The target is Immunity protein 22 from Bacillota, possibly a single domain of it: MKTYYVWIGTFEECDFEEYWDNETYENETELWKKGQRAKPGEDLKCGFCKEMGLEEFDKKDFWFSVRTSLCNTRELAKDYIADLDEFERKCKEKGILEGNVIWGVSVDDFPDLEPEACGSMAYVGEVEC

The starting design is a 79-residue minibinder: SEEKAERLLEIAEILYRKFGIRIKLNPETGDIERSLARPGEEPIMDFSEIIKDPEYKKLMKELKEIFKEYVKELKEENQ

The predicted pose of the binder on its target:
Amino acid sequence: MKTYYVWIGTFEECDFEEYWDNETYENETELWKKGQRAKPGEDLKCGFCKEMGLEEFDKKDFWFSVRTSLCNTRELAKDYIADLDEFERKCKEKGILEGNVIWGVSVDDFPDLEPEACGSMAYVGEVEC
Amino acid sequence: SEEKAERLLEIAEILYRKFGIRIKLNPETGDIERSLARPGEEPIMDFSEIIKDPEYKKLMKELKEIFKEYVKELKEENQ
């Protein structure tokens, strides 16, 4: 059982994919490391990496689920969260009632993350999965 | 139809095998759930690479189209 920072969001499909797309920043970073290009600017980062101050998070312990329909927080979390009653209480305390995306990032992999800095998704809390 | 259901399963299998994307379909609501990894699993591909793959894009478009028709058929059978 591991602890994750968990967010819930509402995205149109294309916006979600753009939010996560860090490829341009990573490609320019590789060219910079080879001495072929200038250091890439922060504006090339994906939305999540920009908001969190990260260089990358691919190949880390994270997971997500995205749906084509909005659903309540319990339904969105049911296959991921160990204690759904507690999770739903945390969501209600923060006024988070529904979404179509749930997203988890390992606390062990990112111990210094500031999860509330994410302006694009609603941060629920540190949750056991 | 049985043909649509078989194609949906085939597409879901390809998405999982090639990209690690799990698909869950809800015929009652028309919802499509797409997920990458489970807690404690490391994704086998970067999602930024997956979303740009032309095969992924084609399969997702086909899945959405077929599933919409499949749900419509099931609702008409239950009238």

The binder's second strand pairs with a target strand, making backbone hydrogen bonds to the target's Phe64, Val66 and Thr68. Alongside it, the binder's second helix meets a helical target surface that mixes aromatic residues (Phe16, Trp20) with acidic ones (Glu17, Glu23). All structures and outcomes here are computed, not measured. Each variant is made from the baseline, meaning the best design so far, and its mutations are carried forward only if it does better.

The first variant combines Asp31Tyr, Arg34Tyr and Phe47Tyr. On the binder's pairing strand, Asp31 forms a salt bridge to target Arg67, and Arg34 bridges to target Glu13 and Glu17. On its second helix, Phe47 rests against the target's Phe16, Glu17, Trp20 and Phe64. Relative to the baseline, the trio is predicted to strongly disfavor complex formation. Those salt bridges disappear, and Tyr47 shifts toward target Phe62. Losing complementary charges is a plausible cause, though simultaneous mutations cannot be judged separately.

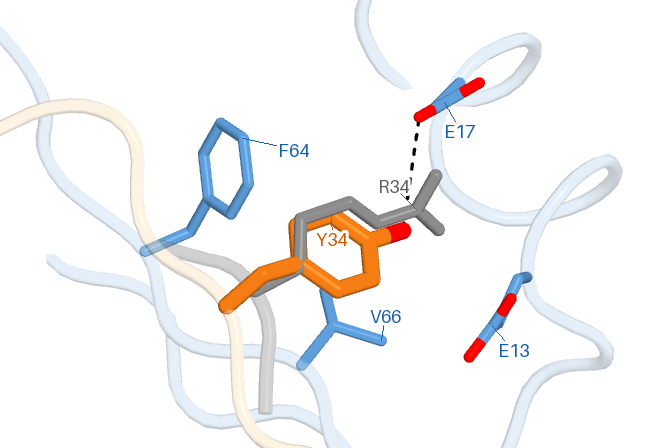
Arg34Tyr beside target Glu13, Glu17, Phe64 and Val66, with the old side chain gray, the new one orange and target residues blue. Each close-up shows one of several predicted models, with close polar atoms joined by dashes; some don't hold up in repeat predictions, and the text doesn't count them.

Next come Asp31Leu, Glu33Tyr and Lys52Tyr. Both original acids pair with target Arg67, while Lys52, on the binder's second helix, pairs with target Asp21 and Glu23. The expectation is that binding weakens greatly. No reliable bound arrangement emerges, perhaps because so many charge pairs go at once.

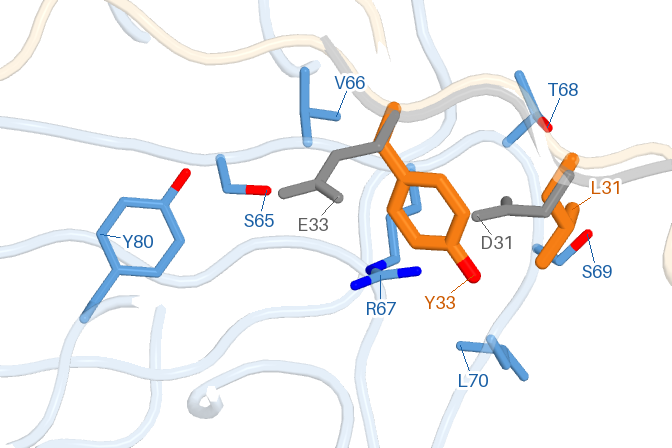
Glu33Tyr and Asp31Leu laid onto the baseline's pose, near target Ser65, Arg67, Thr68, Ser69 and Tyr80.

Asp31Asn alters one binder residue, which both pairs with target Arg67 and hydrogen-bonds to target Thr68 and Ser69. The predicted effect on binding is a reduction. Asparagine keeps the hydrogen bonds and still lies against the arginine, but cannot form the salt bridge. Since the two side chains have nearly the same shape, the charge itself probably matters.

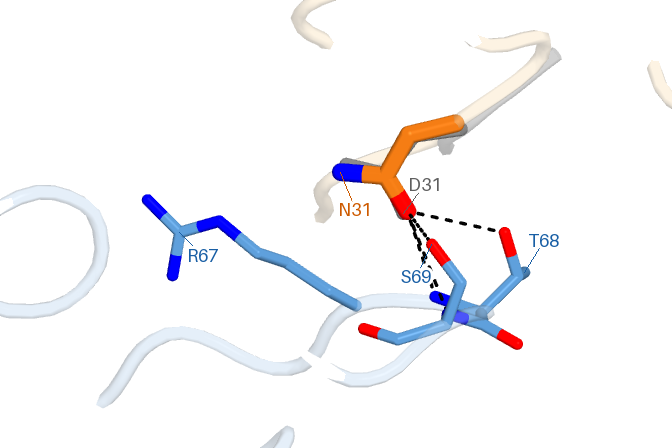
Asp31Asn with target Arg67, Thr68 and Ser69.

Gly30His adds a side chain where the binder's pairing strand only grazes target Thr68. Predicted affinity is roughly maintained, so the glycine stays. The histidine merely brushes target Thr68 and Ser69, apparently too lightly to matter.

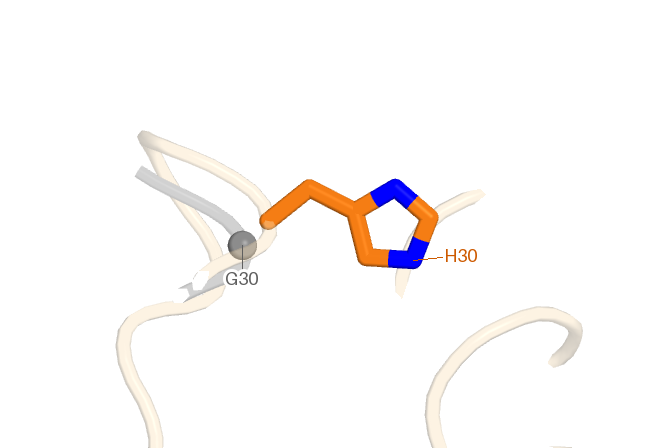
Gly30His, with no target residue near enough to draw.

Asp31Leu puts a hydrocarbon in place of the acid that engages target Arg67, Thr68 and Ser69. Modelled target engagement is sharply reduced, and the binder can no longer be placed with confidence. Leucine offers neither the charge of aspartate nor the hydrogen bonds that asparagine retains, which would explain the steeper fall.

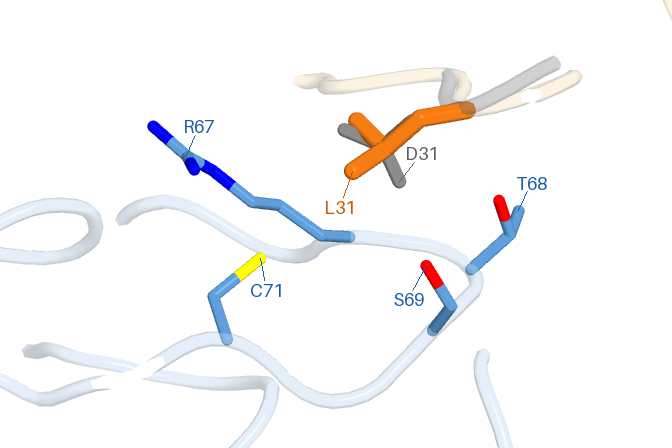
Asp31Leu with target Arg67, Thr68, Ser69 and Cys71.

Glu33Leu, Leu36Lys and Phe47Asp change a partner of target Arg67, a strand residue touching target Phe62 and Phe64, and the ring beside target Trp20. Together they are predicted to heavily disfavor complex formation. There is no dependable structure to inspect, but charges placed against an aromatic patch must shed water with little compensation, which may contribute.

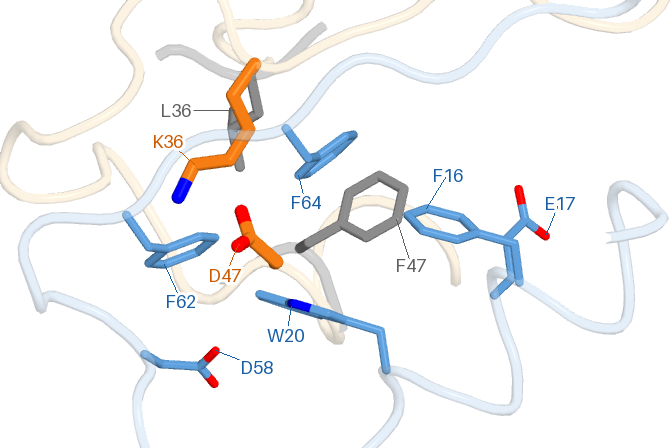
Phe47Asp and Leu36Lys laid onto the baseline's pose, near target Phe16, Trp20, Phe62 and Phe64.

Another variant joins Ile32Lys, Glu42Thr and Phe47Ile. In the binder, Ile32 bonds through its backbone to target Thr68, loop residue Glu42 has no lasting contact, and Phe47 occupies the aromatic patch. Binding is expected to weaken. Lys32 gains a salt bridge to target Glu13, while Ile47 keeps target Trp20 and Phe64 but trades Phe16 and Glu17 for Lys59 and Phe62. A small branched side chain may cover this patch less well than a ring, although that change is not isolated.

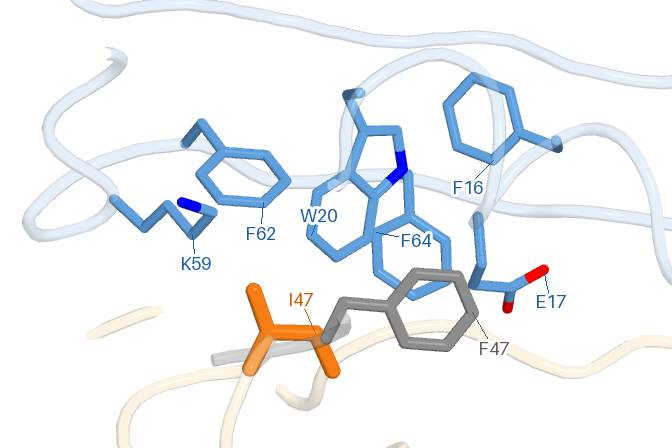
Phe47Ile among target Phe16, Glu17, Trp20, Lys59, Phe62 and Phe64.

Ile32Leu, Gly40Asn and Ile51Asn follow. The first two binder positions use their backbones to bond to target Thr68 and Tyr4, respectively, and the third, on the second helix, leans on target Glu17. The computed effect on binding is about neutral. Leu32 preserves the backbone bonds, Asn40 reaches target Met1, Lys2 and Cys129, and Asn51 still touches target Glu17. The new loop contacts may offset salt bridges lost elsewhere.

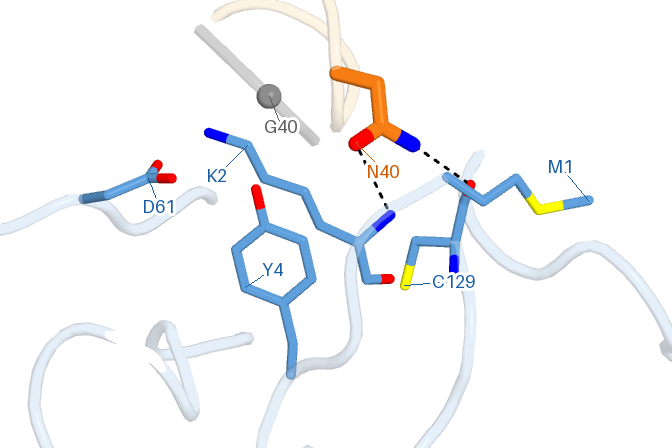
Gly40Asn near target Met1, Lys2, Tyr4 and Cys129.

Lys24Arg, Glu33Asn and Ile51Leu involve a first-strand lysine paired with target Asp79, the acid contacting target Ser65, Arg67 and Tyr80, and the isoleucine on target Glu17. Predicted affinity holds about level. Arg24 keeps its salt bridge, and Leu51 extends to target Trp20 and Asp21. Asn33 loses the charge pair but hydrogen-bonds to target Ser65 and the Val66 backbone. A compact, neutral polar residue thus seems tolerable at binder position 33, at least in this company.

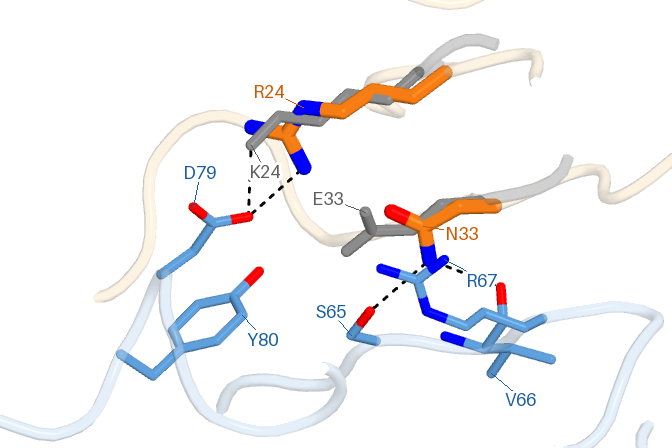
Glu33Asn and Lys24Arg with target Ser65, Val66, Arg67, Asp79 and Tyr80.

Asp31Tyr and Arg34Tyr now appear with Glu69Lys. The first two replace partners of target Arg67, Glu13 and Glu17, while binder Glu69, on the third helix, makes no steady contact. The set is predicted to strongly disfavor complex formation, and no trustworthy placement is found. The two strand tyrosines, shared with the first variant, are the likeliest cause.

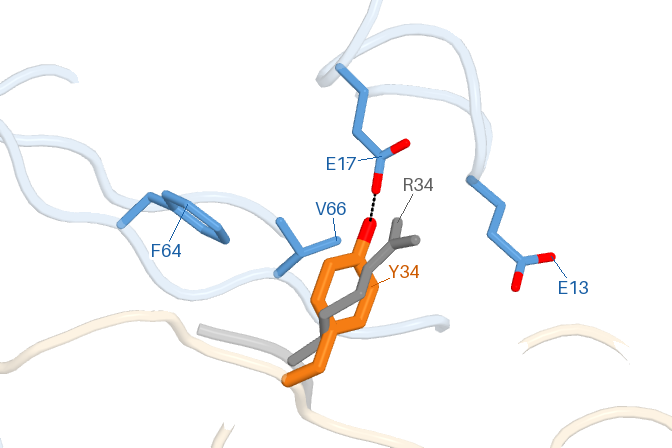
Arg34Tyr with target Glu13, Glu17, Phe64 and Val66.

Thr29Glu changes a binder loop residue with no persistent hold on the target. Binding is expected to stay about the same, so the mutation is not kept. The glutamate just skims target Ser69. A few polar contacts drop out, including a hydrogen bond from binder Asp31 to that serine, without evident cost.

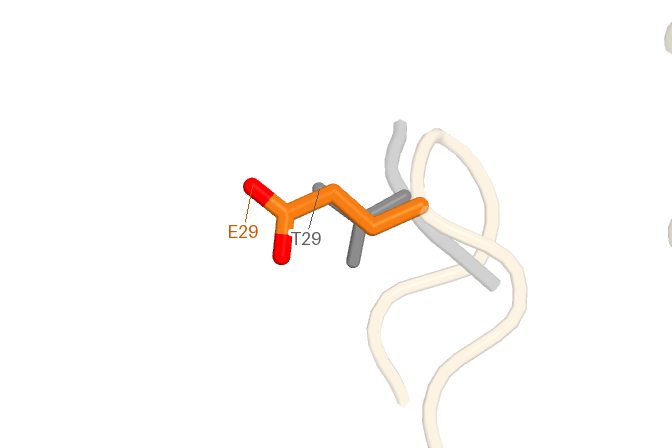
Thr29Glu, with no target residue close enough to show.

Phe47Tyr, on its own, adds a hydroxyl to the binder ring lying against target Phe16, Glu17, Trp20 and Phe64. The predicted effect on binding is an improvement, and this variant becomes the baseline. Tyrosine touches the same residues, so the contacts do not explain the gain, though a polar-tipped ring may suit an aromatic patch bordered by acids. The result also points further toward the strand mutations as the first variant's problem.

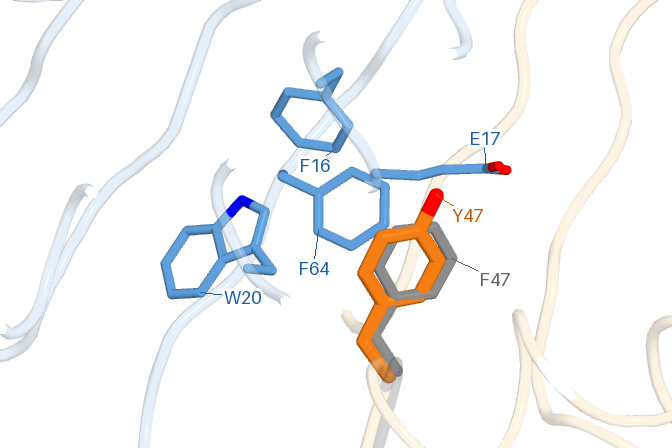
Phe47Tyr against target Phe16, Glu17, Trp20 and Phe64.

With binder Tyr47 in place, Lys24Val, Asp31Tyr and Arg34Tyr replace residues paired with target Asp79, Arg67 and Glu17, respectively. Predicted affinity decreases greatly, and the complex has no reliable geometry. None of the replacements is charged, and the benefit of Tyr47 apparently cannot make up for the disruption.

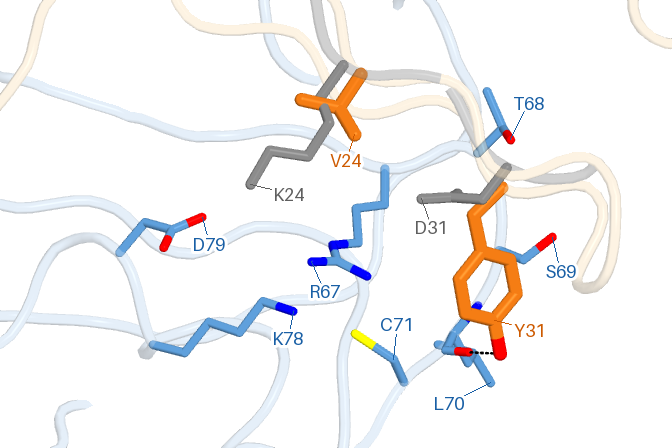
Asp31Tyr and Lys24Val near target Arg67, Thr68, Ser69, Lys78 and Asp79.

Glu33Tyr alone replaces the binder acid that hydrogen-bonds to target Ser65 and pairs with Arg67. Modelled engagement falls far below the baseline's. The tyrosine still touches and hydrogen-bonds to target Arg67, but binder Asp31 loses its bonds to the backbone of target Thr68 and Ser69. Because uncharged asparagine is tolerated here in an earlier combination, bulk that disturbs the neighboring network is a better explanation than lost charge alone.

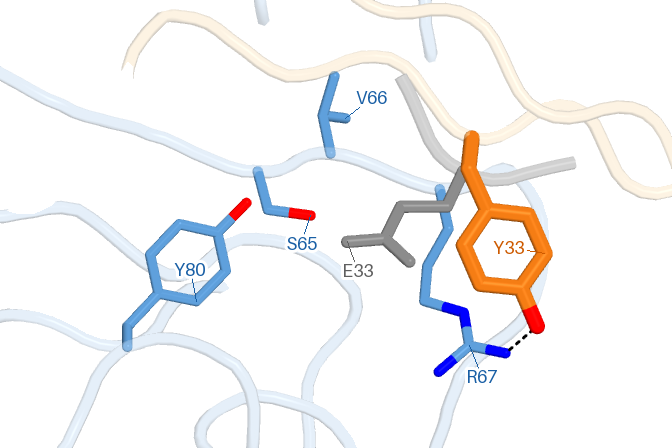
Glu33Tyr with target Ser65, Val66, Arg67 and Tyr80.

Arg34Tyr, Tyr47Phe and Ile51Lys all affect binder residues touching target Glu17, the first through a salt bridge, and the second restores the starting ring. The combination is predicted to disfavor complex formation. Tyr34 hydrogen-bonds to target Glu13 and Lys51 pairs with target Asp21, but the arginine's bridge is gone, as is the backbone bond between binder Leu36 and target Phe64. Undoing the earlier gain at position 47 could account for some or all of the decline.

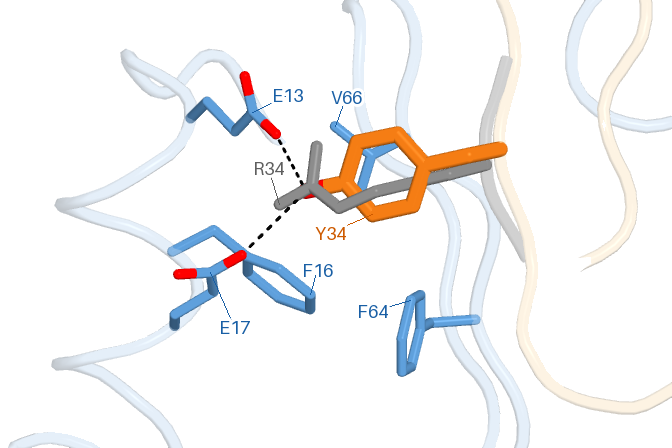
Arg34Tyr among target Glu13, Phe16, Glu17, Phe64 and Val66.

Thr29Glu returns on the Tyr47 baseline, where the binder's threonine again has no steady target contact. This time binding is expected to weaken. The glutamate grazes target Ser69, and binder Asp31 loses a hydrogen bond to that serine. Both changes also occur on the starting design, so the contacts leave the different outcome unexplained.

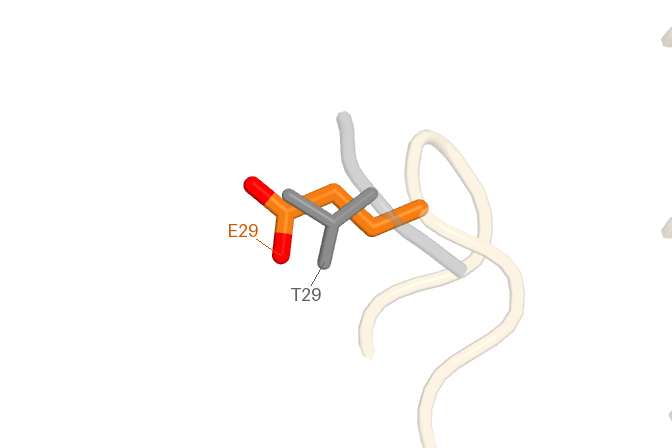
Thr29Glu in close-up, with no target residue within drawing range.

Lys24Tyr, Arg34Met and Arg38Glu replace the binder's partners for target Asp79 and Glu17, plus a loop arginine resting on target Tyr80. The computed effect on binding is a large reduction, with no credible bound structure. Removing three positive charges and adding a negative one plausibly suits this largely acidic site poorly.

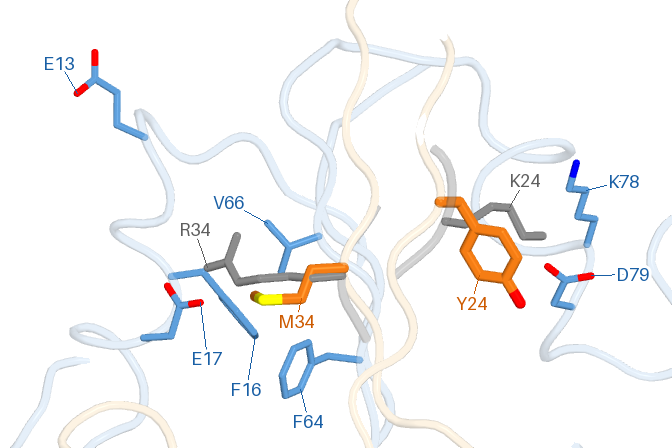
Arg34Met and Lys24Tyr near target Glu13, Glu17, Val66, Lys78 and Asp79.

Lys64Phe changes a residue on the binder's third helix that forms a salt bridge with target Glu13. Predicted affinity is about maintained, and the baseline stands. The new ring lies against that same glutamate, while binder Lys52 regains a bridge to target Asp21, so gains and losses may cancel.

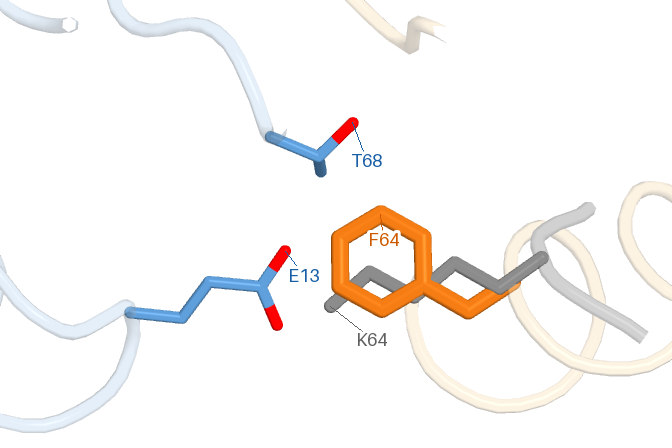
Lys64Phe with target Glu13 and Thr68.

Arg38Lys and Asp46Pro are then combined with Lys64Phe. Binder Arg38 touches target Tyr80, and binder Lys64 pairs with target Glu13. Asp46, just before the binder's second helix, contacts target Lys59 and sits near the like charge of target Asp58. Modelled engagement improves, and all three mutations are carried forward. Pro46 rests on target Asp58, which gains a hydrogen bond from binder Ser48. Lys38 only brushes target Trp63, and the binder's Phe64 lies on target Glu13. Proline may relieve repulsion and steady the start of the helix. However, although Lys64Phe is neutral alone, nothing separates the effect of Asp46Pro from that of Arg38Lys or the combination.

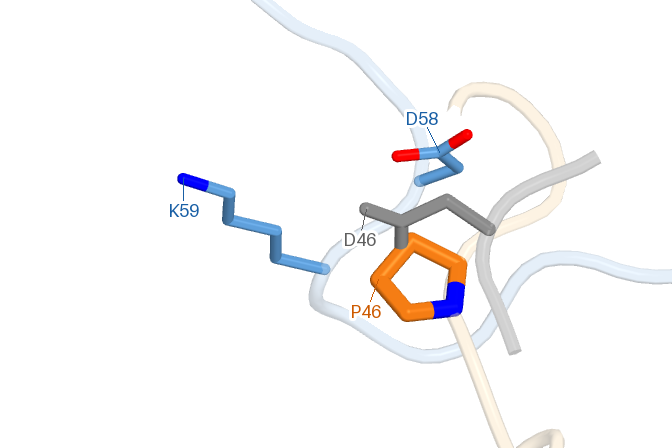
Asp46Pro beside target Asp58 and Lys59.

The best design overall carries Arg38Lys, Asp46Pro, Phe47Tyr and Lys64Phe, has a confidently modelled interface, and is predicted to bind far better than the start: SEEKAERLLEIAEILYRKFGIRIKLNPETGDIERSLAKPGEEPIMPYSEIIKDPEYKKLMKELFEIFKEYVKELKEENQ

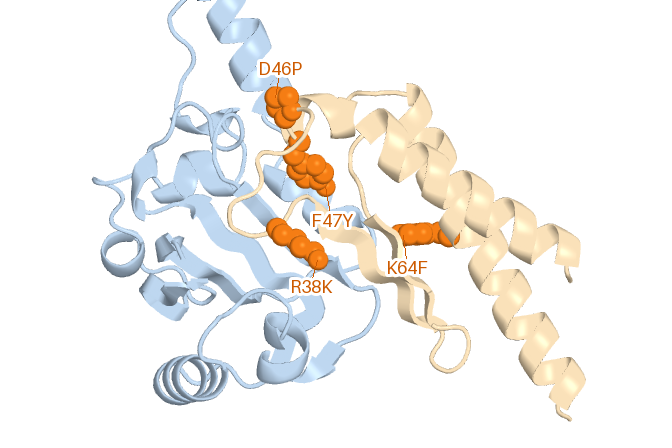
The whole final complex, with the target pale blue, the binder pale orange and the side chains that differ from the start as orange spheres.

Against this target, the predictions favor a binder strand that pairs with the target's Phe64, Val66 and Thr68 and carries matching polar side chains. The clearest preference is aspartate at binder position 31, supplying both a charge for target Arg67 and hydrogen bonds for Thr68 and Ser69. Binder position 33 suits glutamate, or possibly a compact amide. Arginine at 34, facing target Glu17, appears worth keeping, though it is only ever replaced alongside other mutations. Binder Leu36 and Pro39 cover target aromatic residues, but their individual contributions are untested.

On the binder's second helix, the predictions favor a ring at position 47, with tyrosine ahead of phenylalanine, against target Phe16, Trp20 and Phe64. Proline at binder position 46, replacing an acid near target Asp58, belongs to the best combination, while binder positions 30, 40, 51 and 64 show some tolerance for change. The choices to avoid are an uncharged residue at 31, a bulky ring at 33 and, on the less direct evidence of combined mutations, placing charges against the aromatic patch or stripping away several positive residues that face this acidic surface.